The target is maleate cis-trans isomerase from Pseudomonadota: MYGWRGRIGLLVPSINTVMETEFWRIAPEGVAISTARIAGGRHGTPDELRNMEKEACGAATRVANTEPDVVVYGCTSGSFFEGPEWSKKICQQISDIAKAPAITTAAAMAEALTRTGRRKVAVVTPYVEVTNERLRQFLRAYNIETTKLGTFDMLDMFDHAKIQPSEIYAKVKEVAASDCEAVFVACTQLRALEVLDALERDLGKPVYSAVQVSAWMAYQLMGVDPQIMNCGSLLASLSDGHKAPASRPQLKTA

The starting nanobody, numbered sequentially along its chain: QVQLQESGGGLVQAGGSLRLSCAASRSFLGLPYLNWYRQPPGMQRELVATIDFDGDTEYADSVKGRFTISRDRARNTVYLQMNSLKPEDTGVYYCNAKIIFFSIDREFDYWGQGTQVTVSS

Predicted starting complex, target first:
Amino acid sequence: MYGWRGRIGLLVPSINTVMETEFWRIAPEGVAISTARIAGGRHGTPDELRNMEKEACGAATRVANTEPDVVVYGCTSGSFFEGPEWSKKICQQISDIAKAPAITTAAAMAEALTRTGRRKVAVVTPYVEVTNERLRQFLRAYNIETTKLGTFDMLDMFDHAKIQPSEIYAKVKEVAASDCEAVFVACTQLRALEVLDALERDLGKPVYSAVQVSAWMAYQLMGVDPQIMNCGSLLASLSDGHKAPASRPQLKTA
Amino acid sequence: QVQLQESGGGLVQAGGSLRLSCAASRSFLGLPYLNWYRQPPGMQRELVATIDFDGDTEYADSVKGRFTISRDRARNTVYLQMNSLKPEDTGVYYCNAKIIFFSIDREFDYWGQGTQVTVSS
């Protein structure tokens, strides 16, 4: 609490009711979360996405006043919709404003899946079909095959938080029956963090969420161990004495 | 920012031992590799030893069996135990931590100032 070990600047869509809560649940002693809201619509239309980009830079300016060690752009669909180059662009813009490294949720997803060697991934989303197709294209740009996609097919992004953890659990089990190496639960408005640990135990496969991967990357950038063991194996792997499931880092040469 | 500080270098007779330490100003958390490099006189810097976040180690052939890399996460310190030292081991030893976040086009490459190791015959 209070940020004497590190500060996360969190940028969330104004309708988001999940990501900030889950980030505080992950936060260890001495880490603080400072949140700014990104004004935008509820449906991810082209006009809403255009406005969100502009509003994200404004939100970054406000959160910069807290001197964050890392800034997280916490809209999963907003970060993958226009592809990897857009995600990199917004990261650079936010980073320039905040004078700190910046990530998007989609960047963190790509980082986690690639770093753990996952080439075949099943996905669970709350999204409508056009958004789900953009997610497949984003993953394909990183040579990651979507083996199966299960959706709750909900247009209103506020309503994604109404999906119960038990429904997320069941949907993950359904898509995990495919030939996949891991399951990714998309959207920072889904209450997925709570069920990751149980899902991994019951399936014998890694299960990642949008909030989890964002935190995983943010804590690496800050250099702080959250010491959290019950929010899935990816976050647990940051702590000494825990083994990352199927971690395959590549040796860097000078 | 991570600042790295090496210590433990010095003059030693061939066949002797030294233990190098590298203290970090922040946690080594999430860094895929922590490294020791050396620069022999008049030569380019070369990789000596690597330890990953799981504790798995790798060594240059020239030091295998004689050098051991280890870390202490609680103290944010990485070590290089150097045994059976040879004059060919003479050089400046550098601690390094490097990570690439490809999804955001960011590279963090942290180097210490170096510590001199001199092995006399």

Every structure and every change in binding described here is predicted, not measured.

The first step pairs I104→F with D105→A in the binder's CDR3. I104 rests against the target's C91, I103 and M217, and D105 forms a salt bridge with its K88. Better binder, worse binder, or equivalent? Much worse, by prediction, so the starting design remains the reference. No reliable pose emerges. The ring may be too bulky, or the lost charge may matter, but we cannot separate the two.

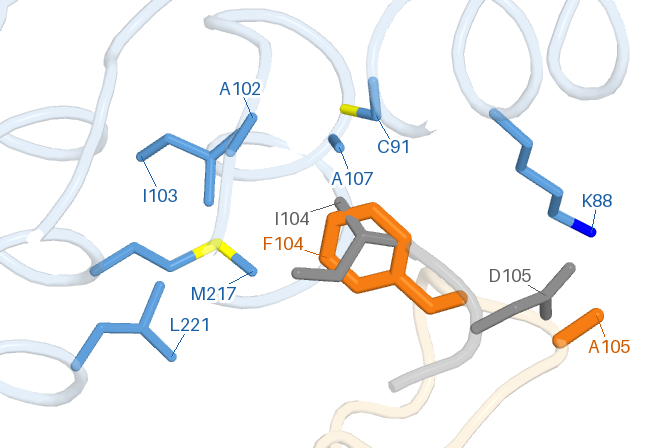
I104→F and D105→A near target K88, C91, I103 and M217, with old side chains gray, new ones orange and target residues blue. In every panel, a dashed line is a polar contact in that particular model; the discussion ignores those that don't recur across predictions.

Binder R106 hydrogen-bonds to S95 on a target helix. Would we regret ordering R106→Q? Not really; predicted binding is about the same, and the reference stands. The glutamine only grazes target Q92 and S95, suggesting that the original bond contributes little.

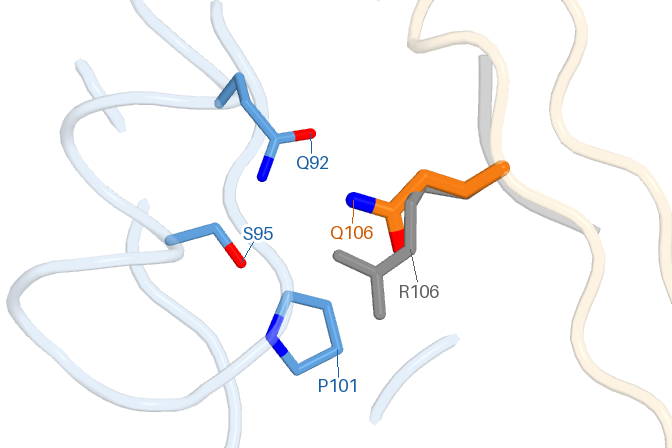
R106→Q beside target Q92 and S95.

Binder S103 hydrogen-bonds to target E111 and the backbone of A107. Would S103→A be worth keeping? Not especially; computed binding barely changes, and we leave it. Alanine still nestles against both target residues and retains the backbone bond to E111, so the hydroxyl seems dispensable.

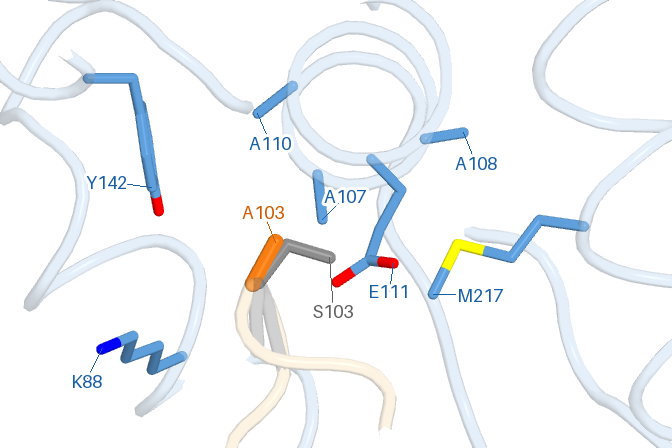
S103→A beside target A107 and E111.

Next door, binder F102 lies against target A110, E111, T114 and Y142, with a backbone bond to E111. Is F102→N better, worse, or equivalent? Equivalent in the prediction, so the reference is unchanged. Asparagine gives up the packing and keeps only the backbone bond, which may be what counts here.

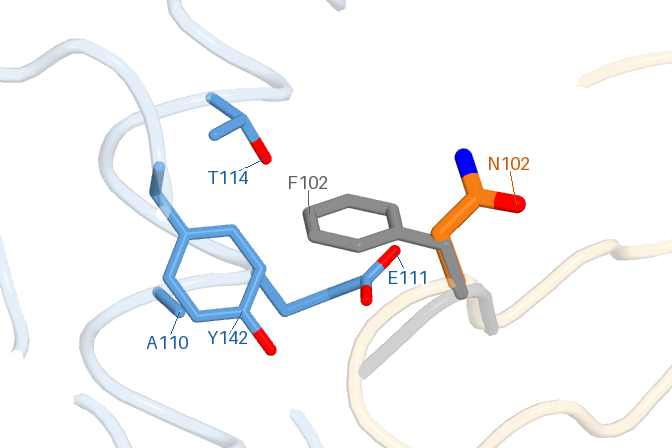
F102→N near target A110, E111, T114 and Y142.

Now take F101→V with F102→P. Binder F101 touches target E111, M217, Q220 and L221, and F102 sits as before. Would we be sorry to order this pair? Not really; predicted binding holds level, and neither is adopted. The pose shifts, with valine touching target E111 and M217 and proline just brushing E111. Even the backbone bond at 102 goes, though new contacts may compensate: binder I99 reaches target L221, and binder S103 bonds to target Y142.

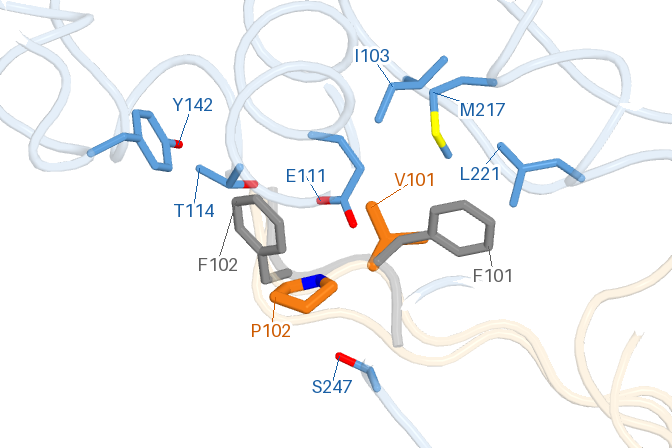
F101→V and F102→P near target E111, Y142, M217 and L221.

What if F101→V comes with F108→Y instead? Binder F101 has those same neighbors, while F108 leans on target P101 and L221. Is this pair worth keeping? Yes, predicted binding improves, and both enter the reference. In a shifted pose, valine touches only target M217, while tyrosine keeps the old packing and adds a hydrogen bond to the backbone of target A102. That bond may help, but neither substitution is tested alone.

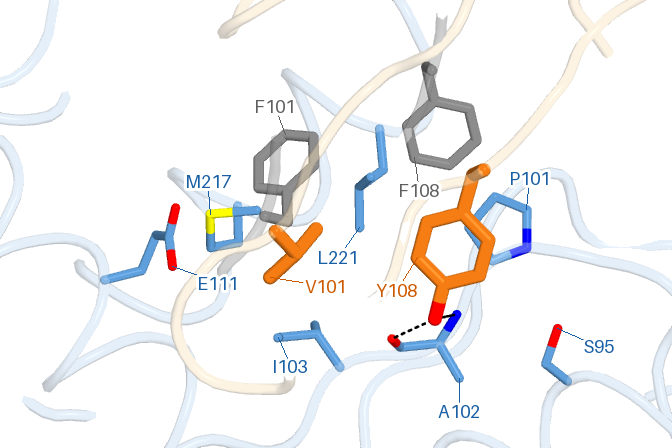
F101→V and F108→Y near target P101, A102, M217 and L221.

The next step combines G30→S in CDR1 with V101→H. The backbone of binder G30 bonds to target H242, and V101 sits on target M217. Better, worse, or equivalent? The prediction is far worse, and both are dropped. There is no trustworthy pose to inspect. The loop may need glycine's flexibility, or polar histidine may suit the methionine poorly where phenylalanine and valine are tolerated.

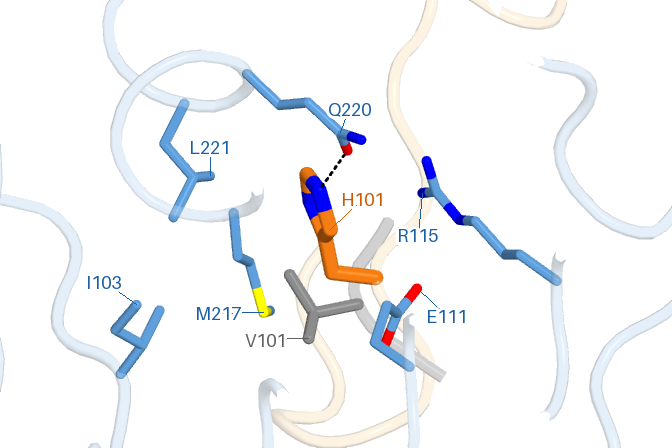
V101→H near target M217, Q220 and L221.

In CDR2, binder D54 forms a salt bridge with R248 in the target's C-terminal tail. Would we regret D54→V? Probably; predicted binding gets worse, so aspartate stays. Valine finds no lasting partner, the pose moves, and binder R26 and L29 lose some packing. Removing an acid beside this basic tail is a plausible cause.

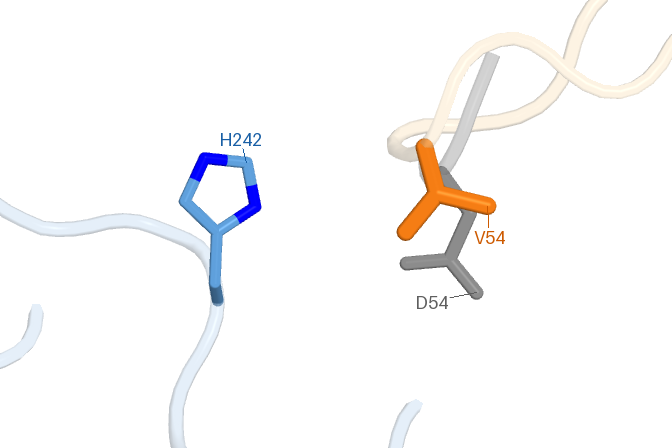
D54→V near target H242, with the old binder laid onto the new pose.

Binder I104 now lies against S87, K88 and C91 on a target helix. Should we keep the smaller side chain of I104→V? No, computed binding declines. Valine touches target K88, C91 and I103 but leaves S87, and as the pose shifts, binder R26 loses its bond to the backbone of target M222. With the earlier phenylalanine result, this hints at a close fit for isoleucine, although that step also changed D105.

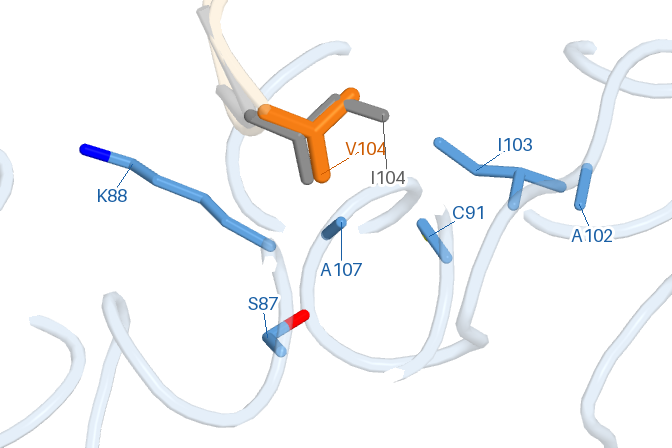
I104→V among target S87, K88, C91 and I103.

Binder P32, in CDR1, has no consistent contact with the target. Does P32→D make a better binder, a worse one, or an equivalent? A better one, as modelled, and it becomes the reference. Aspartate forms salt bridges with target R115 and K243, so matching these positive charges is the likely benefit. The pose adjusts, and binder G30 gains a backbone bond to target K243, while binder Y108 loses its bond to target A102.

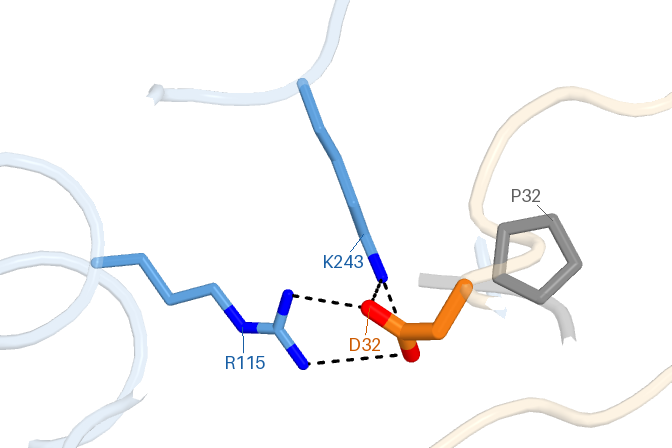
P32→D beside target R115 and K243.

Consider F102→E with S103→A. Binder F102 now touches target E111 and R115, while S103 sits among target A107, A110, E111 and Y142, hydrogen-bonding to all but A110. Is this an order we would regret? Not really; predicted binding is much the same, and neither goes forward. Glutamate gains a salt bridge to target R115 and bonds to target S247, but also approaches the like-charged E111, so the effects may cancel. Alanine again preserves the packing and the bonds made by its own backbone.

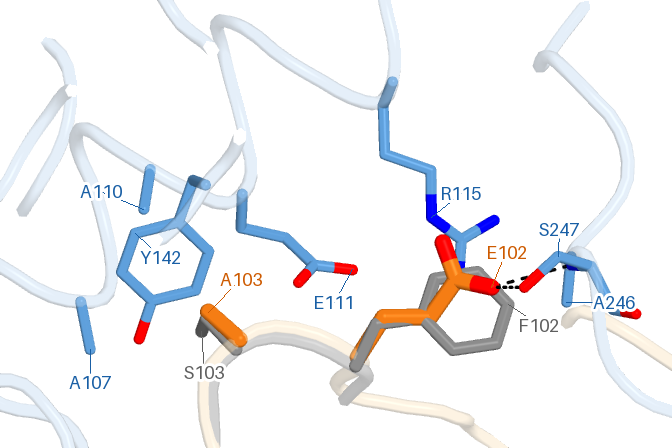
F102→E and S103→A near target A107, E111, R115, Y142 and S247.

With the binder's phenylalanine still against target E111 and R115, would F102→L be worth keeping? Not especially; modelled binding hardly moves, and the reference stands. Leucine reproduces that packing and the backbone bond to E111. Like the other replacements here, it suggests that the ring is optional.

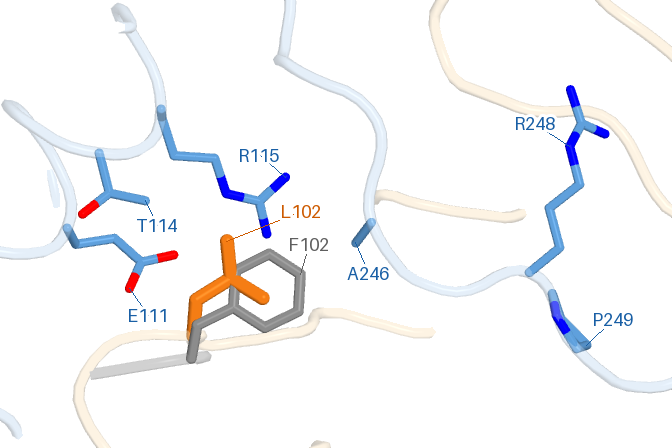
F102→L near target E111, T114 and R115.

Now pair F53→S with Y108→L. Binder F53 rests along target G241, H242 and K243, and Y108 against target P101 and L221. Better, worse, or equivalent? Better, by prediction, and both join the reference. Serine stays beside target H242 and K243 and hydrogen-bonds to the latter's backbone, while leucine touches only target P101. Binder R26 trades a salt bridge with target D69 for bonds to the backbone of target Q220 and L221. Smaller side chains may let the loops settle more closely, though neither can claim the credit alone.

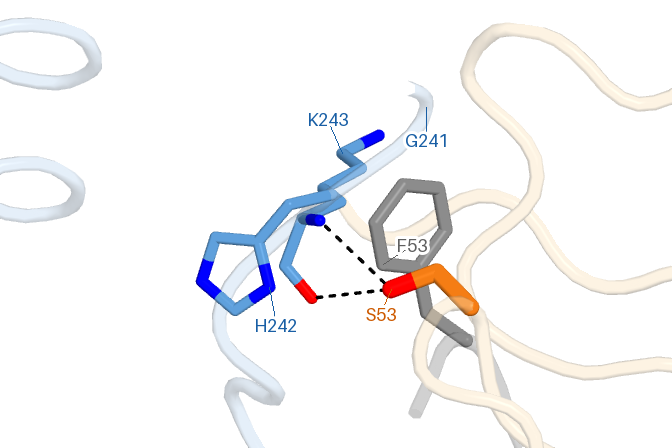
F53→S beside target G241, H242 and K243.

Binder D32 still bridges target R115 and K243. Would we regret ordering D32→R? Very probably; predicted binding falls sharply, and aspartate stays. Arginine touches target K243 and A246, but the salt bridges vanish and its positive charge sits near the lysine's. Binder R26 and S27 also lose bonds to the target backbone. Together with the gain from P32→D, this points to a preference for negative charge.

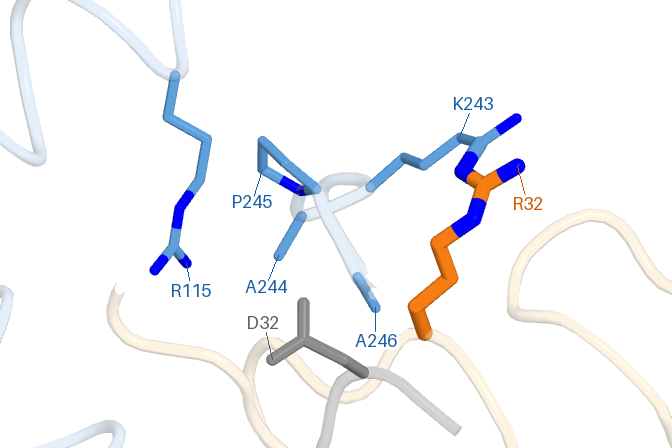
D32→R near target R115, K243 and A246.

The best design carries P32→D, F53→S, F101→V and Y108→L (originally F108), and is predicted to bind far better than the start, with a confidently modelled interface: QVQLQESGGGLVQAGGSLRLSCAASRSFLGLDYLNWYRQPPGMQRELVATIDSDGDTEYADSVKGRFTISRDRARNTVYLQMNSLKPEDTGVYYCNAKIIVFSIDRELDYWGQGTQVTVSS

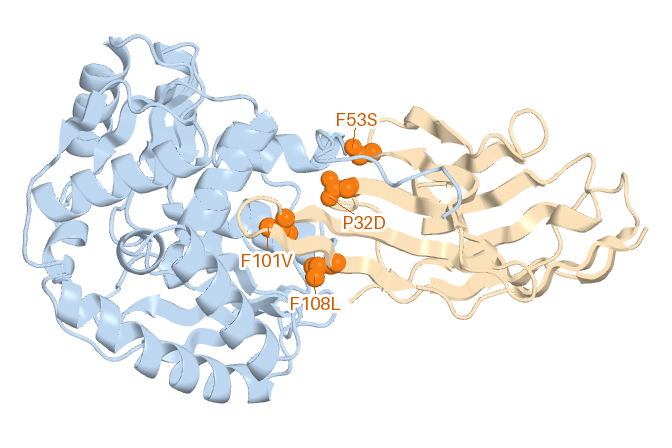
The final complex, target pale blue and binder pale orange, with side chains that differ from the start as orange spheres.

So what does this target want? The predictions favor acids facing its basic residues, most clearly at binder position 32, against target R115 and K243. They also favor aspartate at binder 54, which ends up bonded to target H242 while binder D52 and E58 pair with target R248. At binder 104 they prefer isoleucine, against target K88, C91 and I103. Binder D105 pairs with target K88 as well, though its worth is not isolated.

Serine at binder 53, valine at 101 and leucine at 108 are favored in combination, meeting the target's K243 backbone, M217 and P101 respectively. Binder 102 and 103 hold target E111 largely through their backbones and, like 106, tolerate the replacements tried. The predictions argue against positive charge at 32, valine at 54 or 104, and the pairs I104→F with D105→A and G30→S with V101→H.